A protein surface built from short strands and the loops between them poses a mixed chemical problem. Its nonpolar groups shed water readily, while its polar groups need new partners once buried, and a single small fold has to accommodate both. The target in this case was an LTD domain-containing protein from Amycolatopsis, and its partner was a 65-residue minibinder whose replacements were chosen by a script. All structures and binding effects described here were inferred by computation, not observed.

Target sequence: MTVFSALLLLLALAGPPAEGAGRPLVKIHEVLGGRAGYLDLHNTGSGTAELGGWTVQSCDGHAVPTELATLPAGSALAPGAHFLVVGLDFGGTAAQQVVVPSITGTGETLLDRRRARVDSVAWDPASPCREKDAAVPCPGLAESRDAFSRDTDDNRADFGCVPPADSRQYRGSLP

Starting design: MKKLKFKDKDGKRYLEFEMDDDNNTYRIKLTGNPFTSFKLSKKDAEKLLKKNPEFYDLKLVKEEE

This is the structural model for those sequences.
């Protein structure tokens, strides 16, 4: 399925309300570090998110964050849908994705086209990418919000450790 | 330095890739976005050059050495 086909299908499936009636609200749902890792972006809002030109920065303690990914033009994310940034060795299946070498760092920050922070997570207490208290580190597991991507602006409250998606096969935007 | 450009059929989406084998530095630019730089082995760069264009049905339109 090409990006153009997915975009046309998305418009047909959504039968949308008038543009501007719903608002996108994109959250970092889950992150697994490494070459087989992924960053799962979840639109919890009621409107389609146009992700083109959004960026992900990797955070590594006190170091200056580095650019991990720029999301491709035409990446429309319907309400409830997920977009994955995946490493080269990611073994799962995603409906929408962009491939990067590896999911790096001890935290990730999502920026919109205007470079405004949309959401951020870190499991290193020294990282400026944390929201309030850092998430509990998850050796060998993924950092994950709940199914609805609850966001209280406190990483410690919002994220827990779950098995990696490679063991659970992603099938698209379903919970 | 090797430079590749990929585009979809309509030219609305494109990927530019730059390879500097001496420094193992690769830069990627997607439509209208700044370049993102990586340090990669040649093998990993080749894998990256295959996966993203295949996913987005982009075709190679320019190659420079």
């Amino acid at each position: 399925m090409t990006v153009f086909s997915a975009l046309l299908l998305l418009l047909a499936l959504a039968g949308p309300p008038a543009e501007g009636a719903g608002r996108p609200l994109v959250k970092i749902h889950e992150v697994l570090g490494g070459r087989a890792g992924y960053l799962d972006l979840h639109n919890t809002g009621s409107g389609t998110a146009e992700l083109g030109g959004w960026t992900v920065q990797s955070c590594d303690g006190h170091a200056v964050p580095t650019e991990l990914a720029t999301l491709p033009a035409g990446s429309a994310l319907a309400p409830g849908a997920h977009f994955l940034v995946v490493g080269l060795d990611f073994g799962g299946t995603a409906a929408q994705q962009v491939v990067v070498p590896s999911i790096t760092g001890t935290g990730e920050t999502l920026l919109d086209r205007r470079r405004a922070r949309v959401d951020s997570v870190a499991w290193d207490p020294a990282s400026p990418c944390r929201e309030k208290d850092a998430a509990v580190p998850c050796p060998g597991l993924a950092e994950s919000r709940d199914a609805f991507s609850r966001d209280t602006d406190d990483n410690r409250a919002d994220f827990g450790c779950v098995p990696p998606a490679d063991s659970r096969q992603y099938r698209g935007s379903l919970p | 330095m090797k430079k590749l450009k990929f585009k979809d059929k309509d030219g609305k989406r494109y990927l530019e890739f730059e390879m500097d084998d001496d420094n193992n530095t690769y830069r990627i630019k997607l439509t209208g976005n700044p370049f993102t730089s990586f340090k990669l082995s040649k093998k990993d760069a080749e894998k990256l050059l295959k996966k993203n264009p295949e996913f987005y049905d982009l075709k190679l339109v320019k190659e420079e050495e």

The starting sequence, for which no reliable bound position was predicted, served as the first working design. The first trial combined F38E and L40A in the binder's fourth strand with D44A in its helix, and binding to the target probably deteriorated. Neither version settled convincingly on the target, so no contact explained the decline, and the replacements were dropped.

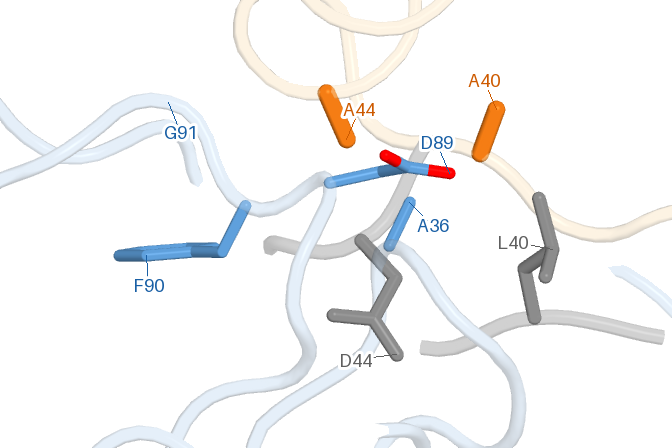
D44A and L40A near target A36, D89, F90 and G91, with the old binder laid onto the new pose, old side chains gray, new ones orange and target residues blue. Here and below, any dashes link polar atoms that lie close in one sampled model; the text goes by what most predictions agree on, which may be fewer bonds.

For T36R in the fourth strand, with D44V and K51I in the helix, the predicted binding call was a loss. The strand acquired a positive charge and the helix became more hydrophobic, but placement remained uncertain and the cause could not be traced. The starting design was kept.

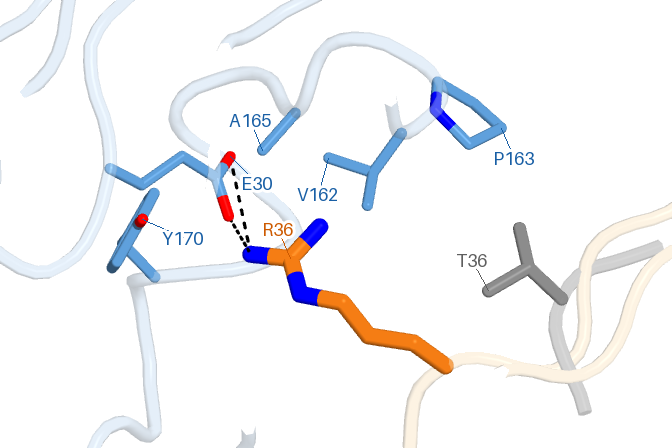
T36R near target E30, V162, P163, A165 and Y170, with the old binder laid onto the new pose.

The variant carrying L30G in the third strand and N33H in the following loop was predicted to bind about as well as the working design. Removing the leucine side chain and exchanging an amide for an imidazole still gave no defined complex, and neither replacement was retained.

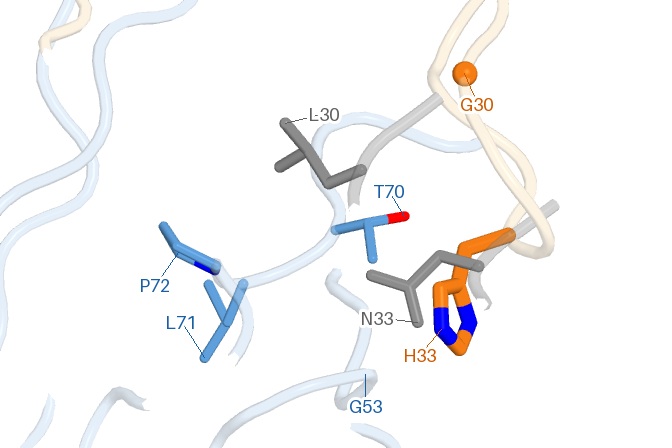
N33H and L30G beside target G53, T70, L71 and P72.

With N33L and F38Y, binding probably improved. A well-defined complex now appeared, in which the binder's loop residue L33 lay against target G53, T70, P72 and A73, small residues that leave room for an aliphatic side chain. On the fourth strand, Y38 rested on target V100 and P101 and hydrogen-bonded to the backbone of target L68, presumably through its new hydroxyl. The trial could not divide the credit, and both replacements entered the working design.

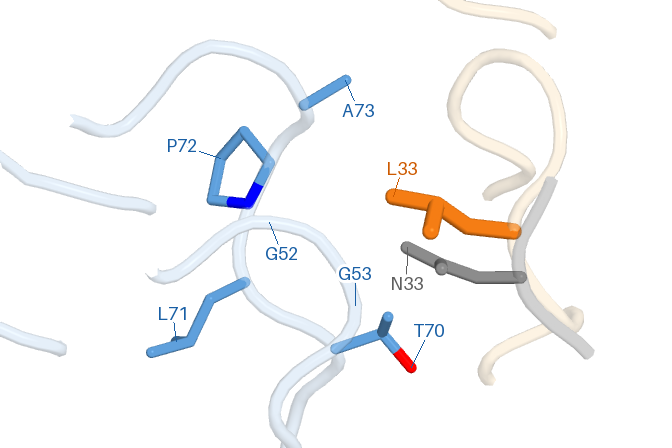
N33L among target G52, G53, T70, L71, P72 and A73.

The computed call for L40Y was a large loss of binding. From the fourth strand, L40 had leaned on the ring of target P101, whereas the tyrosine variant could not be placed reliably. A longer, rigid side chain with a polar tip may have fitted poorly against that nonpolar surface. Leucine stayed.

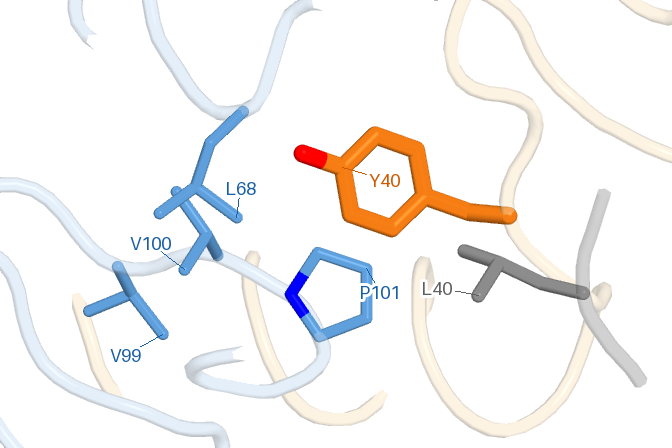
L40Y, overlaid on the earlier pose, near target L68, V99, V100 and P101.

As a variant of the working design, T36W with K51I and Y56L was a far weaker binder in the prediction. Binder T36 had hydrogen-bonded to the backbone and side chain of target T70. In the helix, K51 had lain across target L88 and V99, and Y56 had hydrogen-bonded to the backbone of target Q97. No defined complex survived. Lost polar groups or altered shapes could each have been responsible, and all three replacements were discarded.

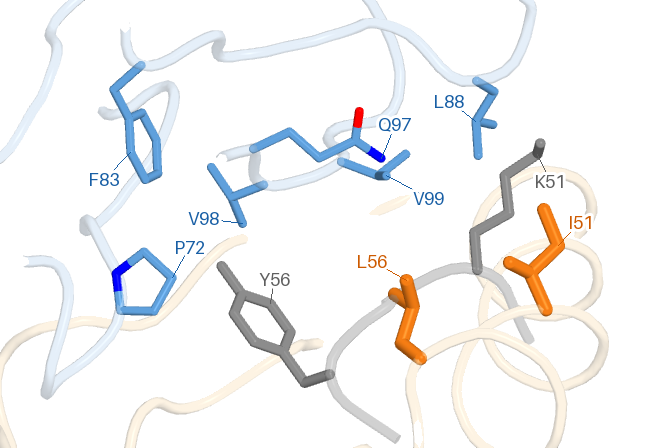
Y56L and K51I, overlaid on the earlier pose, near target P72, L88, Q97, V98 and V99.

For the N52I variant, binding probably deteriorated sharply. The helix residue N52 had both touched target V99 and hydrogen-bonded to its backbone, and with isoleucine the binder's position became uncertain. Isoleucine is of broadly similar size but has no amide, which suggested that a hydrophobic contact could not substitute for the polar one. Asparagine was kept.

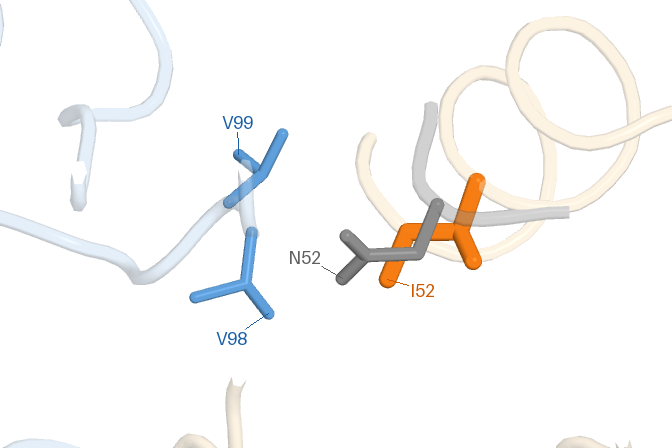
N52I, overlaid on the earlier pose, beside target V98 and V99.

The predicted binding call for L48I was essentially no change. From the helix, leucine had reached target L88, V99, V100 and P101. Its isomer, branched closer to the backbone, kept only L88 and P101, while binder T36 picked up a contact with target A69. This hydrophobic patch apparently tolerated some variation in shape, but the working design retained L48.

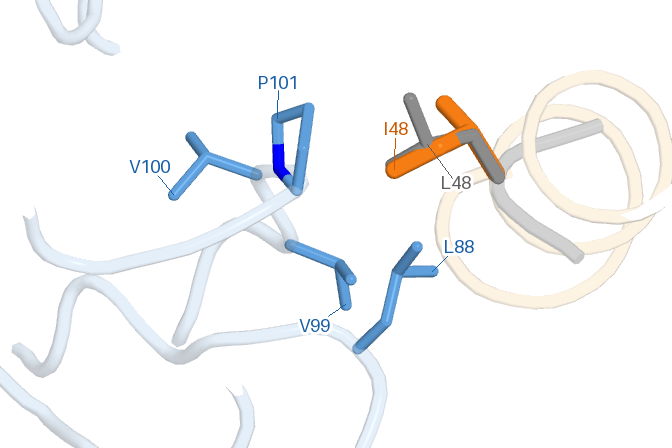
L48I against target L88, V99, V100 and P101.

K47F was predicted to be a weaker binder than the working design. This helix lysine had lain against target L88, hydrogen-bonded to its backbone and formed a salt bridge with target D89, although it also approached the like charge of target R35. Phenylalanine yielded no dependable complex. The lysine's polar attractions seem to have outweighed the repulsion, and it stayed.

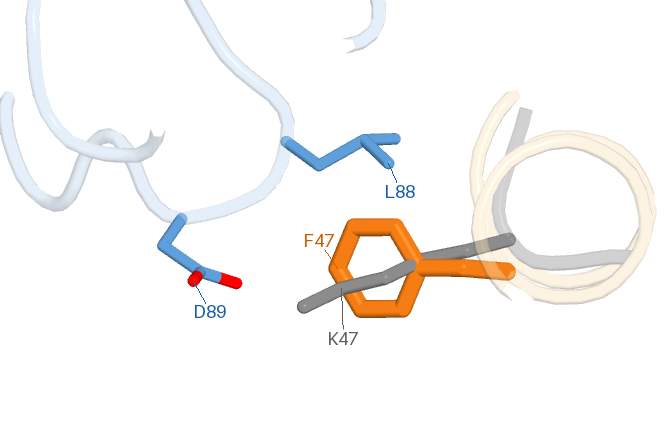
K47F, overlaid on the earlier pose, beside target L88 and D89.

With D44W, F55M and Y56V together in the helix, binding probably deteriorated greatly. Binder D44 had formed a salt bridge with target R35 and touched target L88, F55 had covered target Q96 and Q97, and Y56 had bonded to the Q97 backbone. The variant gave up the charge and both original rings, and it had no clear seat on the target. The individual costs were unresolved, and nothing was carried forward.

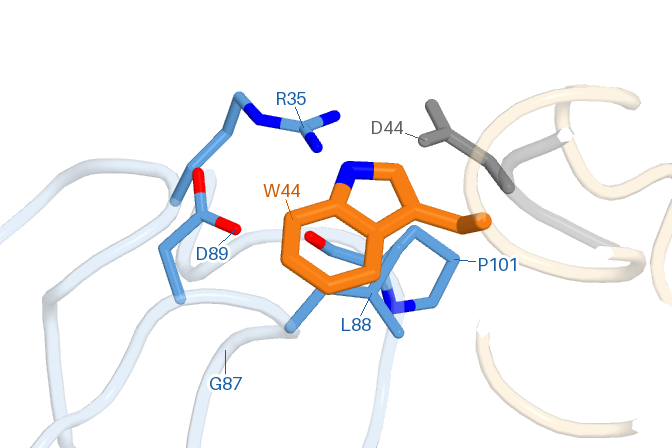
D44W, overlaid on the earlier pose, near target R35, G87, L88, D89 and P101.

For L30N with Y38L, the computed call was a large loss of binding. Binder L30 had rested on target P72, a nonpolar ring to which asparagine offers little, and leucine at position 38 lacked the reach and hydroxyl to reproduce tyrosine's bond to the target L68 backbone. Either change might have explained why the complex was no longer well defined. Both were rejected.

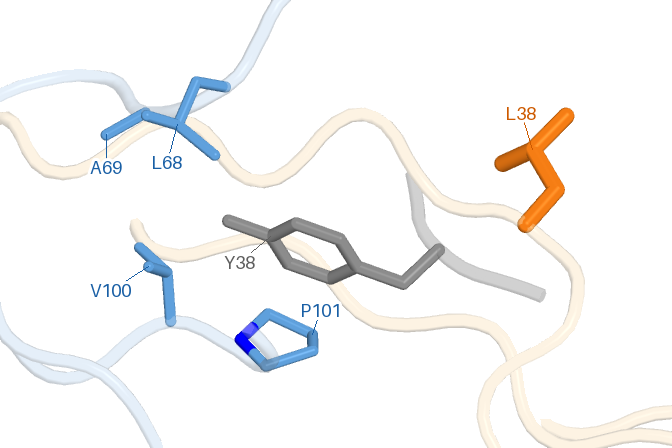
Y38L, overlaid on the earlier pose, near target L68, A69, V100 and P101.

The variant with D22E in a loop and P53V in the helix was a stronger predicted binder than the working design. Neither position made lasting contact with the target before or after. Elsewhere, binder F55 gained a contact with target T93 and binder Y38 lost one with target V100, which did not explain the result. Removing proline may have steadied the helix, though that replacement was not isolated. Both were adopted.

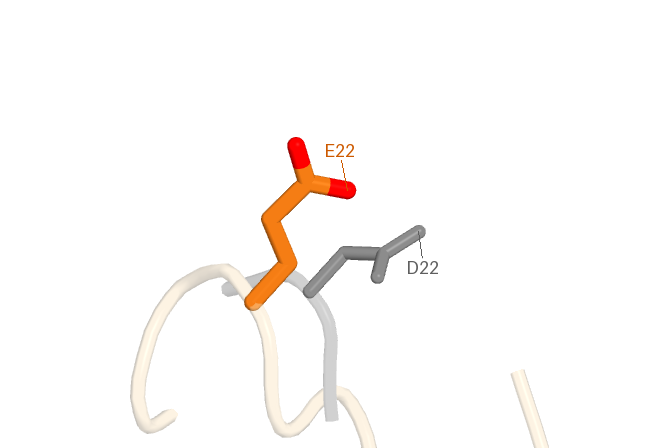
D22E, with no target residue close enough to be drawn.

For the combination of L33N, Y38F and V53P, binding probably deteriorated severely. Each replacement restored a starting residue, and the uncertain placement returned as well. Gone were the leucine that had covered target G52, G53, T70, P72 and A73 and the tyrosine that had bonded to the target L68 backbone. This agreed with the earlier gains without separating their sources, and the working design stood.

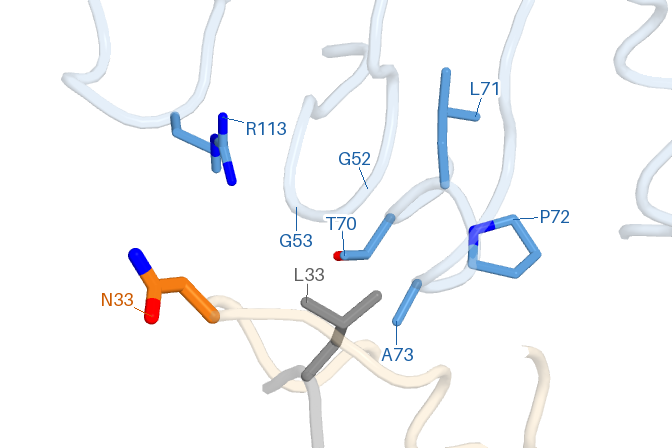
L33N near target G52, G53, T70, P72, A73 and R113.

The predicted call for R13H was a large loss of binding. This loop arginine had only grazed target A73 and G74, yet the shorter, largely neutral histidine left the binder without a reliable position. Such light contacts did not account for so large an effect. Arginine was retained.

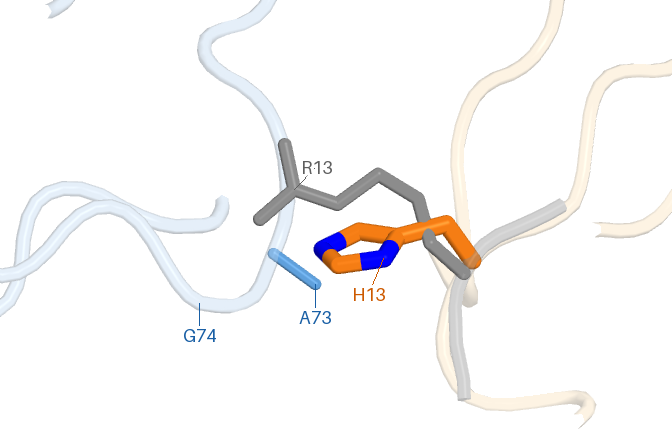
R13H near target A73 and G74.

As a variant of the working design, L30Y was predicted to be a far stronger binder. Leucine on the third strand had reached only target P72, whereas tyrosine kept that contact and extended to target V98. Binder T31 meanwhile eased away from target A73. Aromatic rings pair well with proline, and the larger side chain probably succeeded by bridging the two nonpolar residues. This gain belonged to a single replacement, which was carried forward.

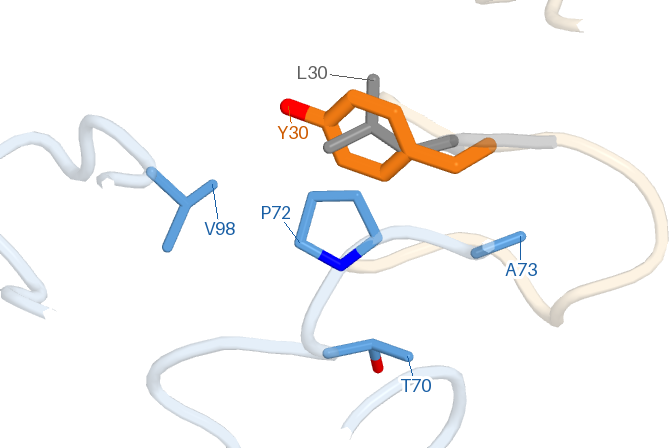
L30Y beside target T70, P72, A73 and V98.

With Y30F, T31D and F35P, binding probably improved. F30 still spanned target P72 and V98, so those contacts needed no hydroxyl. In the binder's loop, D31 settled against target A73 and hydrogen-bonded to its backbone, where threonine had merely brushed it, and P35 lightly met target T70, where phenylalanine had made no persistent contact. Binder P34 gained a backbone hydrogen bond to target T70, while binder T36 lost its bond to that side chain and came against target E67. Proline may have stiffened the loop in a suitable shape, but the three replacements were tested, and adopted, only as a group.

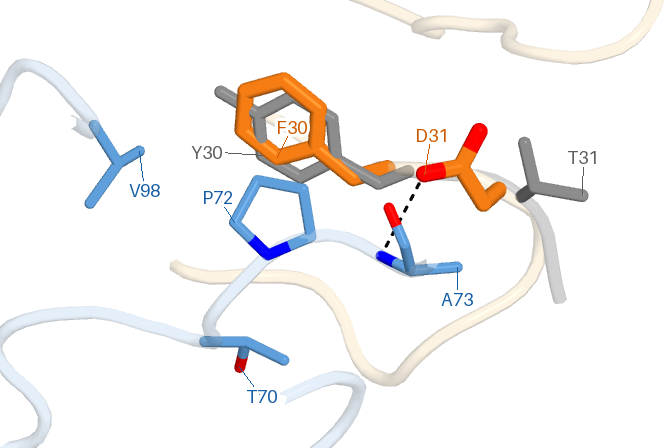
Y30F and T31D beside target T70, P72, A73 and V98.

The computed binding call for Y38F with N52L was a large loss. Here the complex remained defined, with binder F38 against target L68, V100 and P101 and binder L52 against target V99, but the hydrogen bonds to the L68 and V99 backbones had vanished. Binder F30 also lost target V98 and binder F55 lost target Q96, although binder T36 regained its bond to target T70. Together with N52I, the result suggested that covering these backbone groups without bonding to them was costly. Y38 and N52 stayed.

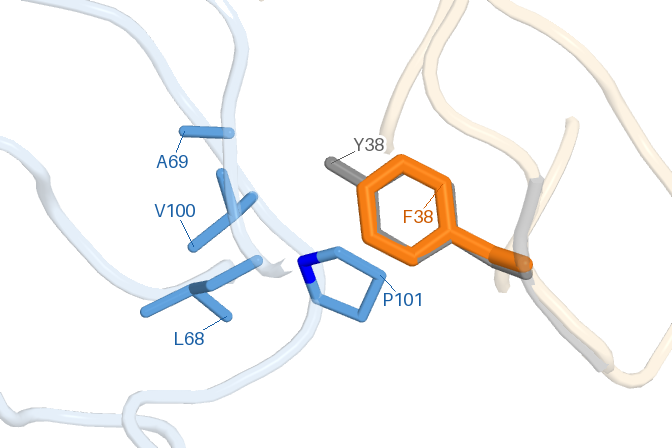
Y38F beside target L68, A69, V100 and P101.

D31F was a weaker predicted binder than the working design. The ring lay against target P72 and A73, but aspartate's hydrogen bond to the A73 backbone disappeared, as did the bond between binder P34 and target T70. Added nonpolar contact apparently failed to repay those losses, and D31 was kept.

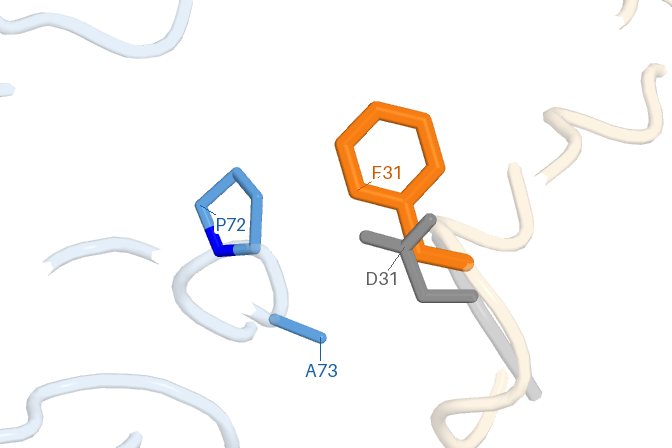
D31F beside target P72 and A73.

For the F55W variant, binding probably persisted about unchanged. The larger ring preserved the helix's contacts with target Q96 and Q97 and also reached target A95. The position seemed to have room for extra bulk without rewarding it, and phenylalanine remained.

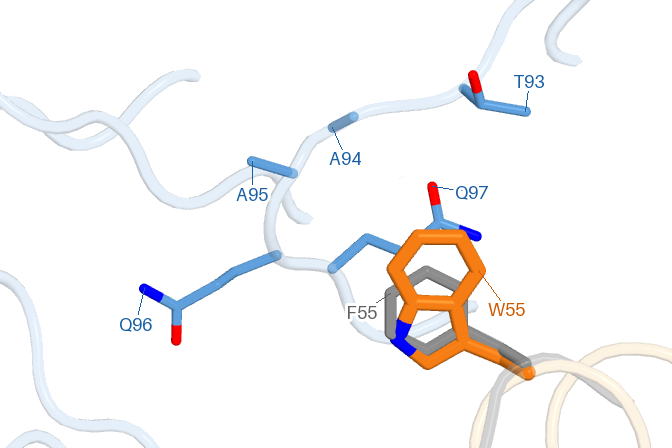
F55W near target T93, A94, A95, Q96 and Q97.

The best design overall was therefore the one produced by the Y30F, T31D and F35P trial. It differed from the start by D22E, L30F, T31D, N33L, F35P, F38Y and P53V, had a confidently modelled interface, and was predicted to bind far better.

Final design: MKKLKFKDKDGKRYLEFEMDDENNTYRIKFDGLPPTSYKLSKKDAEKLLKKNVEFYDLKLVKEEE

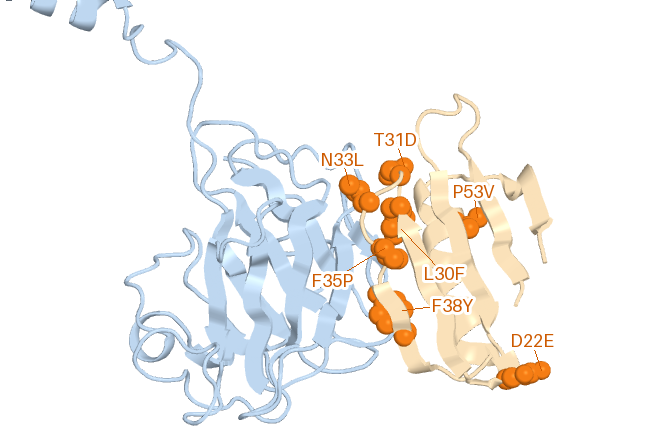
The whole final complex, with the target pale blue, the binder pale orange and the side chains that differ from the start as orange spheres.

The predictions favored a binder that covered the target's nonpolar patches while supplying partners for the backbone beside them. The covering came from an aromatic ring at binder position 30 across target P72 and V98, leucine at 33 among the small residues around target P72, leucine at 40 on target P101, and leucine or isoleucine at 48 between target L88 and P101. Either phenylalanine or tryptophan served at 55. Binder R13, D31, T36, Y38, N52 and Y56 supplied hydrogen bonds to the target backbone, while an acidic residue at 44 and a basic one at 47 complemented target R35 and D89. Binder K51 lay along target L88 and V99. Support for positions 33, 36, 38, 44, 51 and 56 came only from contacts and combined replacements, and E22, P35 and V53 were likewise never tested alone.

The predictions disfavored tyrosine at binder position 40, histidine at 13 and, most consistently, hydrophobic replacements for hydrogen-bonding or salt-bridging residues, as at 31, 47 and 52. Added nonpolar surface was expected to help where it reached a nonpolar partner and left those polar bonds in place.